Designing an antibody Fv against a PTS system IIB component

The site poses a mixed chemical problem. A glycine-rich stretch offers little but backbone, while nearby helices and loops present hydrophobic side chains, polar amides and charges of both signs. A binder has to cover the greasy surfaces without leaving buried polar groups unpaired. The target is an L-Asc family PTS system IIB component from the Terrabacteria group, possibly a single domain of that protein.

Target sequence: MLKILMVCGAGLGSSFACQMSVESVLKELNVSAILDHADISSVGGSNADIIISAKNFEPQVKRYNTDATVIFLNGLVDKREIKEKLIPVLKEKGEL

Starting heavy-chain and light-chain variable domains: VH: QVQLVQSGAEVKKPGSSVKVSCKASGYTDTFYDLSWVRQAPGQGLEWMGRIFDYNGETNYAQKFQGRVTITADKSTSTAYMELSSLRSEDTAVYYCARDYISGSSDPGDDYWGQGTTVTVSS VL: QSVLTQPPSASGTPGQRVTISCSGSSSNIDLNLVNWYQQLPGTAPKLLIYDNNKRPRGVPDRFSGSKSGTSASLAISGLQSEDEADYYCAAYDSSLKATVFGGGIKLTVL

A model of the two together, with the target as the first chain:
């Protein structure tokens, strides 16, 4: 089962809304995955298959070496953007 | 439009507790993530902690660990911050604030409650 | 003592460009996204800049944010008298696992 990590800036900025939107998209696609969220410092030690992050985090996320497929979103609650970027990755990983 | 409406001013004695409420007013979904921030007279902003409305998970600043409890009631769209063992230095305005969702396409501009003045005096 | 350092005050005249600084560390400003808040006298703070450089609806484009390394900046072009306020930077700190604020900077428009 795929592991998907949402990177957040907890406190007065958050990734929980993204996790809710991703969960909704996965339900529509009938795909099971383990969803989690963490702050940016967790990226380097993560065993996630997919990392989802806000576009403005891209420079920081790219400092880490990771085997995960990284998806950057302009709108963390934009289900259309989430589908558009997540579906190809799910197909590549054999879930669709 | 979401508006956060807080409970009224409180005068408390040292050693007591205070519980401030924060209700989402008007129509919207939920808080998502809600922080509590205080401001002592003439001082800057101090983050106390947050609650994730989605799962009720909380995160507290180390300074307040053990004295602060943040809760939410989804059925009434109301969050609460309780601060115990009050001291005179806890005199402040207490704000609830909806955390801004990173990457939101059009976040609104009024995500802070009006503030609740808590005065701790003998 | 605030975790993020801001000068206590700044000033400018109408029409000028003013830059307000905020200094932090690798665990906060460098790693995480920076927000800026405006607090007019006697009012609650208001989100001015989020995610380093984005403006909420209703915030004029004369306000801009940026960061480099462990420092962040708020720039105000075309300074107006209504810009007289306190300005706070904020960011999540991954080491403290908490949101941290600057001490605030009082901007006076002369």
């Amino acid at each position: 089962m795929l592991k998907i990590l949402m990177v957040c800036g907890a406190g007065l900025g958050s990734s929980f809304a993204c996790q809710m939107s991703v969960e909704s998209v996965l339900k529509e696609l009938n795909v099971s995955a383990i969803l989690d969220h963490a702050d940016i410092s967790s990226v380097g030690g993560s065993n996630a298959d997919i990392i989802i992050s806000a576009k403005n985090f891209e420079p920081q996320v790219k400092r880490y070496n990771t085997d995960a497929t990284v998806i950057f979103l302009n709108g963390l609650v934009d289900k259309r953007e989430i589908k558009e970027k997540l579906i190809p990755v799910l197909k590549e990983k054999g879930e669709l | 439009q979401v508006q956060l409406v807080q409970s009224g001013a409180e005068v408390k004695k040292p050693g007591s507790s205070v519980k401030v409420s924060c209700k989402a007013s008007g129509y919207t979904d939920t808080f998502y993530d809600l922080s509590w921030v205080r401001q002592a007279p003439g001082q800057g902003l101090e983050w106390m902690g947050r609650i994730f409305d989605y799962n009720g998970e909380t995160n507290y600043a180390q300074k307040f660990q053990g004295r602060v409890t943040i809760t939410a009631d989804k059925s009434t769209s109301t969050a609460y911050m309780e601060l115990s063992s009050l001291r005179s230095e806890d005199t402040a305005v207490y704000y609830c604030a909806r955390d801004y969702i990173s990457g939101s396409s059009d976040p609104g501009d009024d995500y802070w409650g009006q503030g609740t003045t808590v005065t701790v005096s003998s | 003592q605030s975790v993020l350092t801001q000068p206590p005050s700044a000033s400018g005249t109408p029409g000028q460009r003013v830059t307000i600084s905020c200094s932090g560390s690798s665990s906060n400003i460098d790693l995480n996204l920076v927000n800026w808040y405006q607090q007019l006298p006697g009012t609650a703070p208001k989100l001015l800049i989020y995610d380093n450089n984005k403006r909420p609806r209703g915030v004029p484009d004369r306000f801009s944010g940026s960061k480099s390394g462990t420092s962040a900046s708020l720039a105000i072009s075309g300074l107006q008298s209504e810009d007289e306020a306190d300005y706070y930077c904020a960011a999540y700190d991954s080491s403290l696992k908490a949101t941290v604020f600057g001490g605030g900077i009082k901007l006076t428009v002369l």

All structures and binding effects described here are computed predictions, not measurements. Residues are numbered sequentially along each chain, not by an antibody convention. Each mutant is made from and compared with the parent, meaning the best design so far.

1. Problem: Light-chain Asn32, in CDR-L1, grazes the target's Gly9, Ile40 and Phe57. What does N32F do? Solution: Predicted binding is far weaker, and the parent stays. The mutant cannot be placed reliably on the target, so its contacts are unknown. A phenyl ring may be too bulky here, or the loop may need the amide to hold its shape.

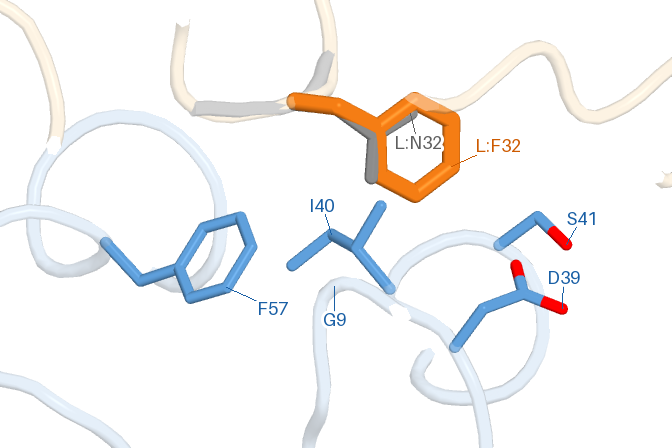
Light-chain N32F is laid onto the parent's pose, with the old side chain gray, the new one orange, and target Gly9, Ile40, Phe57 and their neighbours blue. Here and below, any dashes link polar atoms that lie close in one sampled model; the text goes by what most predictions agree on, which may be fewer bonds.

2. Problem: Light-chain Asp51, in CDR-L2, makes marginal contact with target Asn56. How does D51Y fare? Solution: The mutant is much less likely to bind, by the model, and Asp51 is kept. No trustworthy complex emerges. A short carboxylate can accept a hydrogen bond from an asparagine, and a large neutral ring is probably a poor substitute.

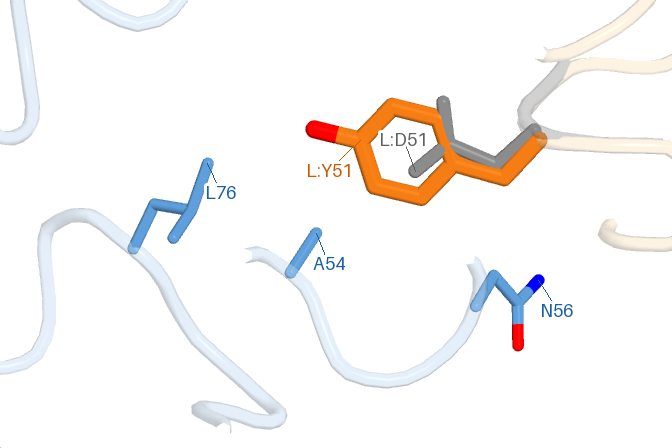
Light-chain D51Y is overlaid on the parent's pose beside target Ala54, Asn56 and Leu76.

3. Problem: Heavy-chain Ser102, in CDR-H3, lightly touches target Ser14, Ala54 and Leu76. What follows when S102A removes its hydroxyl? Solution: The change is predicted to be tolerated, with no clear gain, so serine stays. Alanine keeps those faint contacts and also brushes target Ala10 and Asn74. The hydroxyl seems to contribute little in this parent.

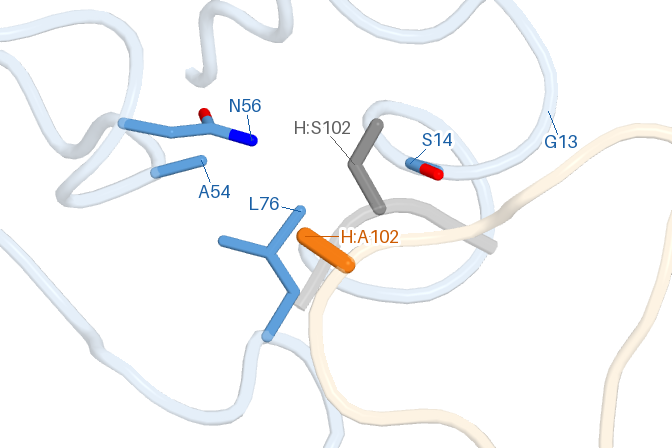
Heavy-chain S102A is shown with target Ser14, Ala54 and Leu76.

4. Problem: Light-chain Asp51 lies just within reach of target Asn56. What happens with D51N, which keeps the size and removes the charge? Solution: The mutant is predicted to bind far worse and is set aside. Its position on the target is uncertain. Since both asparagine and tyrosine fare badly, the carboxylate itself probably matters, although the parent's slight contact does not explain so large an effect.

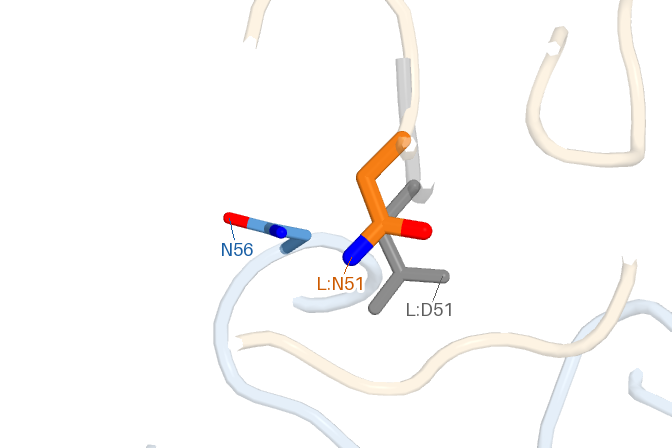
Light-chain D51N appears next to target Asn56.

5. Problem: Light-chain Leu31, in CDR-L1, rests against target Ile40. What is the effect of L31F? Solution: It is predicted to be severely damaging, and leucine remains. The model finds no dependable binding arrangement. Both side chains are hydrophobic, so shape is the likely issue: branched leucine may fit against the isoleucine where a larger, flat ring cannot.

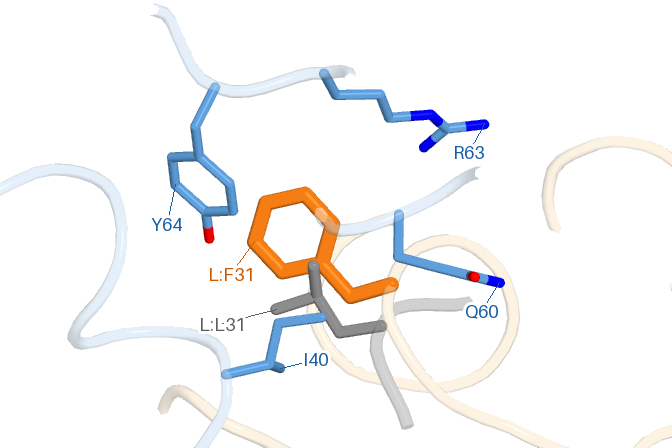
Light-chain L31F is drawn with target Ile40, Gln60, Arg63 and Tyr64.

6. Problem: Light-chain Leu33, also in CDR-L1, sits against target Asn56 and Phe57. How does L33W compare? Solution: By the model, this mutant is far less likely to bind, and the parent stands. There is no reliable complex to inspect. Tryptophan's fused rings may need more room than this part of the target offers.

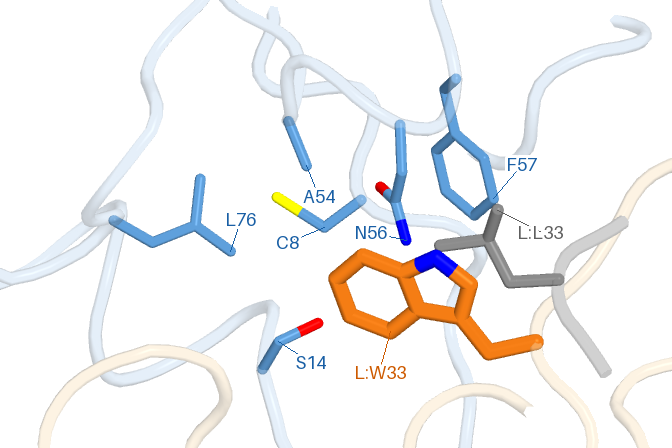
Light-chain L33W is shown among target residues including Asn56, Phe57 and Leu76.

7. Problem: Light-chain Asp30, in CDR-L1, forms a salt bridge with target Arg63. What comes of lengthening it with D30E? Solution: Predicted binding is much weaker, so aspartate is retained. The mutant has no well-defined placement despite keeping its charge. The extra methylene may misalign the carboxylate or disturb the loop.

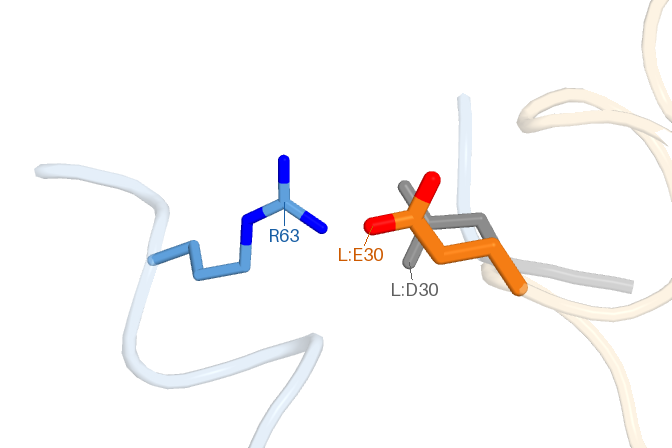
Light-chain D30E is pictured with target Arg63.

8. Problem: Heavy-chain Asp33, in CDR-H1, skims target Ser14. What does D33S do? Solution: The mutant is predicted to bind better and becomes the parent. Serine itself only grazes target Gly13, and the gains appear in CDR-H3. Heavy-chain Tyr100 now packs against target Ala10, and the backbones of heavy-chain Tyr100 and Ser102 hydrogen-bond to target Ser14. A smaller, uncharged polar residue plausibly lets that loop settle against the start of the target helix.

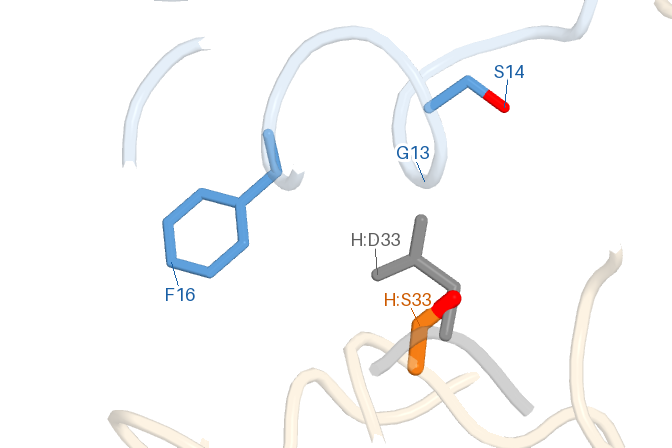
Heavy-chain D33S is shown with target Gly13, Ser14 and Phe16.

9. Problem: In the new parent, light-chain Leu33 lies against target Gly9 and Phe57 and shares a backbone-to-backbone hydrogen bond with Gly9. How does L33F fare? Solution: The change is predicted to be advantageous and is carried forward with heavy-chain D33S. Phenylalanine keeps those contacts and adds packing against target Asn56, while the backbone of light-chain Asp30 gains a hydrogen bond to target Gln60. A single ring seems to fill space that leucine leaves open and tryptophan overfills.

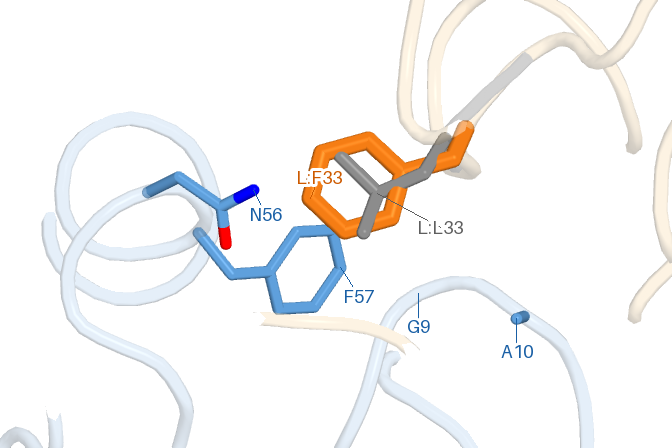
Light-chain L33F appears with target Gly9, Ala10, Asn56 and Phe57.

10. Problem: Light-chain Asn32 now brushes target Cys8, Gly9, Ile40 and Phe57. What is the effect of N32R? Solution: The mutant is predicted to bind much worse, and asparagine stays. No credible binding geometry is found. Arginine brings length and charge to a mostly nonpolar patch. Taken with N32F, this suggests that the position has little room for a large side chain.

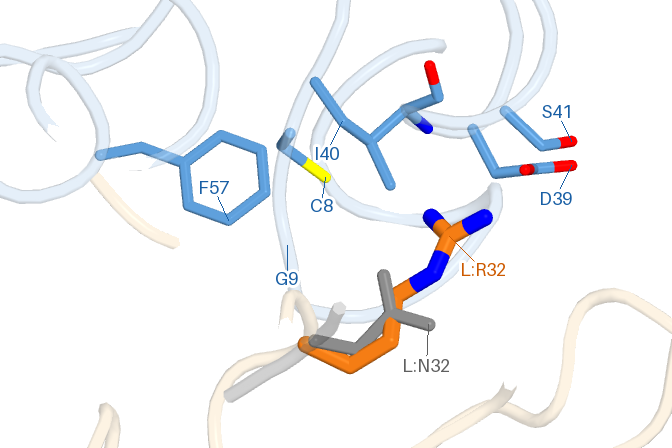
Light-chain N32R is superimposed on the parent's pose near target Cys8, Gly9, Ile40 and Phe57.

11. Problem: Light-chain Phe33 packs against target Gly9, Asn56 and Phe57, with a backbone hydrogen bond to Gly9. What follows from F33N? Solution: Predicted binding is far weaker, so phenylalanine is kept. The bond to Gly9 survives, but the packing disappears, as does the bond from light-chain Asp30 to target Gln60. Heavy-chain Tyr54 gains contact with target Phe16, which does not compensate. Much of this position's value probably lies in its nonpolar surface.

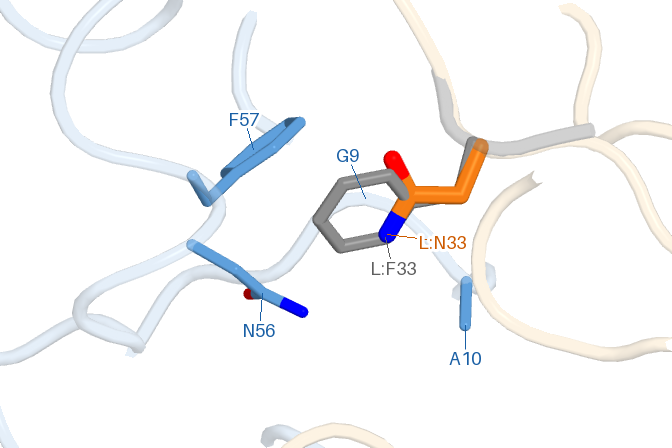
Light-chain F33N is drawn beside target Gly9, Ala10, Asn56 and Phe57.

12. Problem: Heavy-chain Tyr54, in CDR-H2, leans on target Met20. How does Y54F compare? Solution: Predicted binding is about the same, and the parent keeps tyrosine. Phenylalanine makes the same contact with Met20, which suggests that the ring does the work on this hydrophobic helix face and the hydroxyl is dispensable.

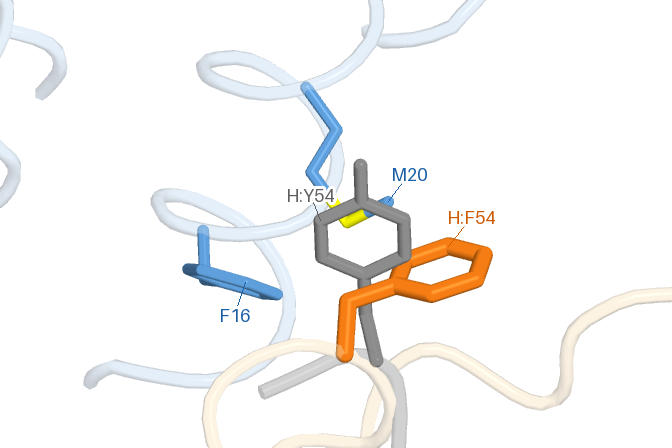
Heavy-chain Y54F is shown with target Phe16 and Met20.

13. Problem: Heavy-chain Ser33 makes only glancing contact with target Gly13. What does S33I do? Solution: The mutant is less likely to bind, by the model, and serine remains. Isoleucine just reaches target Gly13 and Ala17. Neighbouring heavy-chain Tyr32 loses its packing against target Ala17 and Met20, while heavy-chain Phe31 picks up Met20. The branched side chain appears to shift CDR-H1. As serine also outperforms aspartate, a small, neutral residue seems to suit this spot.

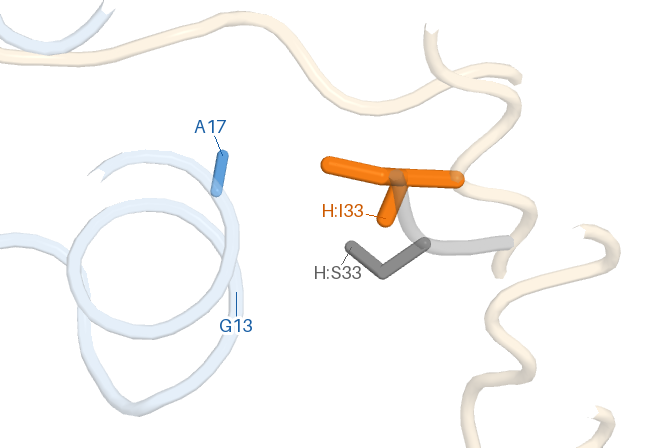
Heavy-chain S33I is pictured with target Gly13 and Ala17.

14. Problem: Heavy-chain Ser102 now hydrogen-bonds through its backbone to target Ser14. What comes of S102L? Solution: The change is predicted to be highly damaging and is dropped. Leucine keeps that bond and packs against target Leu76, and light-chain Tyr92 gains a hydrogen bond to target Asp39. However, light-chain Asp30 loses its backbone bond to target Gln60. These contacts do not explain the size of the loss, though the added bulk may nudge the whole Fv out of position.

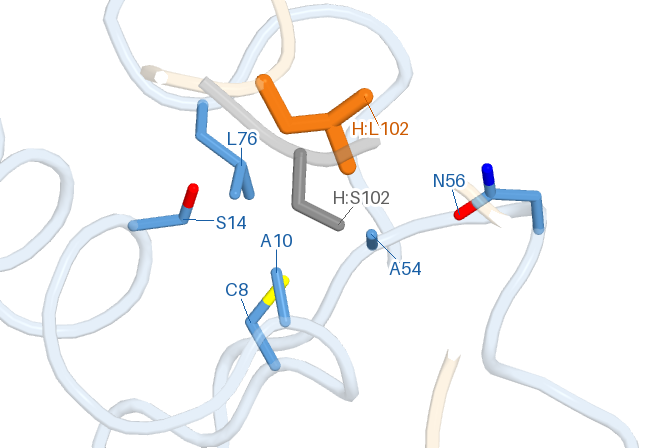
Heavy-chain S102L appears among target residues including Ala10, Ser14 and Leu76.

15. Problem: S102G removes the side chain of heavy-chain Ser102, whose backbone bonds to target Ser14. How does this mutant fare? Solution: It is predicted to bind far worse, and the parent is unchanged. Glycine loses the bond and merely grazes target Ser14 and Leu76. Heavy-chain Tyr100 also loses its hold on target Ala10 and Ser14. New contacts from heavy-chain Tyr54 to target Phe16 and light-chain Tyr92 to target Asp39 do not make up the difference. Given the earlier tolerance of alanine, a small side chain probably steadies the loop, whereas glycine loosens it and leucine crowds it.

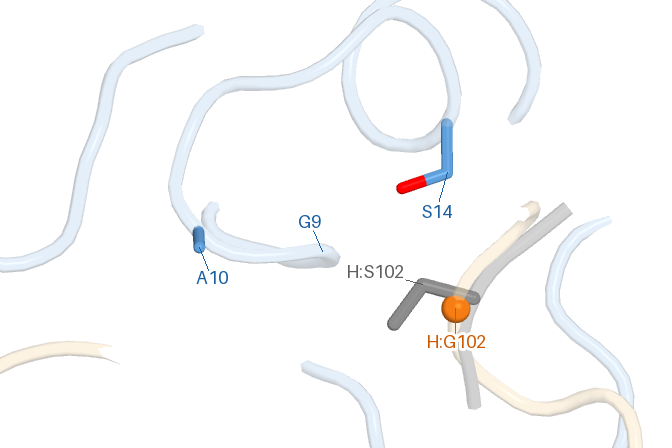
Heavy-chain S102G is shown with target Gly9, Ala10 and Ser14.

16. Problem: Light-chain Phe33 covers target Gly9, Asn56 and Phe57 and bonds to the Gly9 backbone. What is the effect of F33R? Solution: Predicted binding is much weaker, and phenylalanine stays. The model cannot settle on a bound arrangement. Arginine is large, but its flexible, charged side chain is probably costly to bury where a phenyl ring fits.

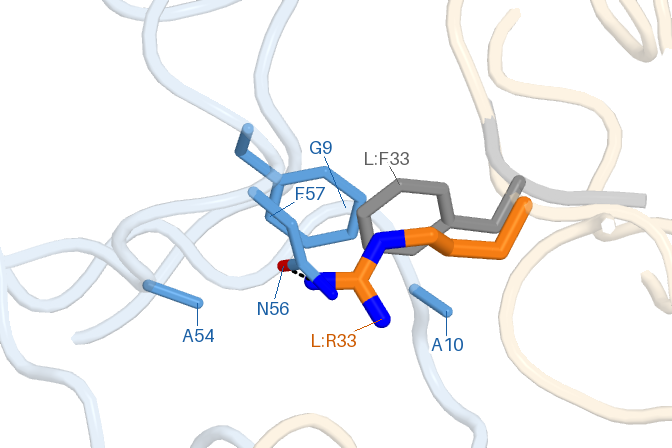
Light-chain F33R is drawn with target Gly9, Asn56, Phe57 and their neighbours.

The best design carries heavy-chain D33S and light-chain L33F. It is predicted to bind far better than the starting design, and its interface is modelled with confidence.

Final sequences: VH: QVQLVQSGAEVKKPGSSVKVSCKASGYTDTFYSLSWVRQAPGQGLEWMGRIFDYNGETNYAQKFQGRVTITADKSTSTAYMELSSLRSEDTAVYYCARDYISGSSDPGDDYWGQGTTVTVSS VL: QSVLTQPPSASGTPGQRVTISCSGSSSNIDLNFVNWYQQLPGTAPKLLIYDNNKRPRGVPDRFSGSKSGTSASLAISGLQSEDEADYYCAAYDSSLKATVFGGGIKLTVL

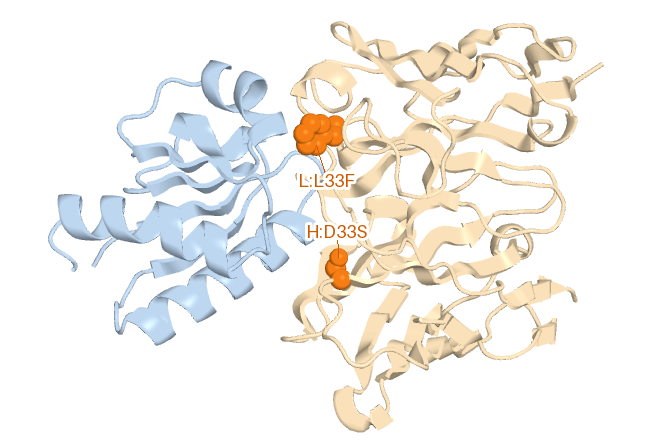
The whole final complex shows the target in pale blue and the binder in pale orange, with heavy-chain D33S and light-chain L33F as orange spheres.

The predictions favor a binder that meets the target's glycine-rich stretch closely and with its own backbone. Light-chain residue 33 bonds to target Gly9 and does best as phenylalanine, which also covers target Asn56 and Phe57. The backbones of heavy-chain Tyr100 and Ser102 bond to target Ser14, an arrangement best served by serine at heavy-chain positions 33 and 102.

On the target's hydrophobic surfaces, the modelled interface relies largely on rings. Heavy-chain Tyr32 covers target Ala17, Met20 and Val77, heavy-chain Phe52 covers target Leu12 and Phe16, and either tyrosine or phenylalanine at heavy-chain position 54 meets target Met20. Target Ile40 is better matched by light-chain Leu31. Among the polar contacts, the predictions favor short carboxylates, with light-chain Asp30 paired to target Arg63 and light-chain Asp51 to target Asn56. Light-chain Tyr92, Ser94 and Lys97 surround target Asp39, though no mutant tests them.

The predictions argue against added bulk at light-chain positions 31 and 32, against lengthening light-chain Asp30 or neutralizing light-chain Asp51, and against tryptophan, asparagine or arginine at light-chain position 33. In the heavy chain, they disfavor aspartate or isoleucine at position 33 and leucine or glycine at position 102.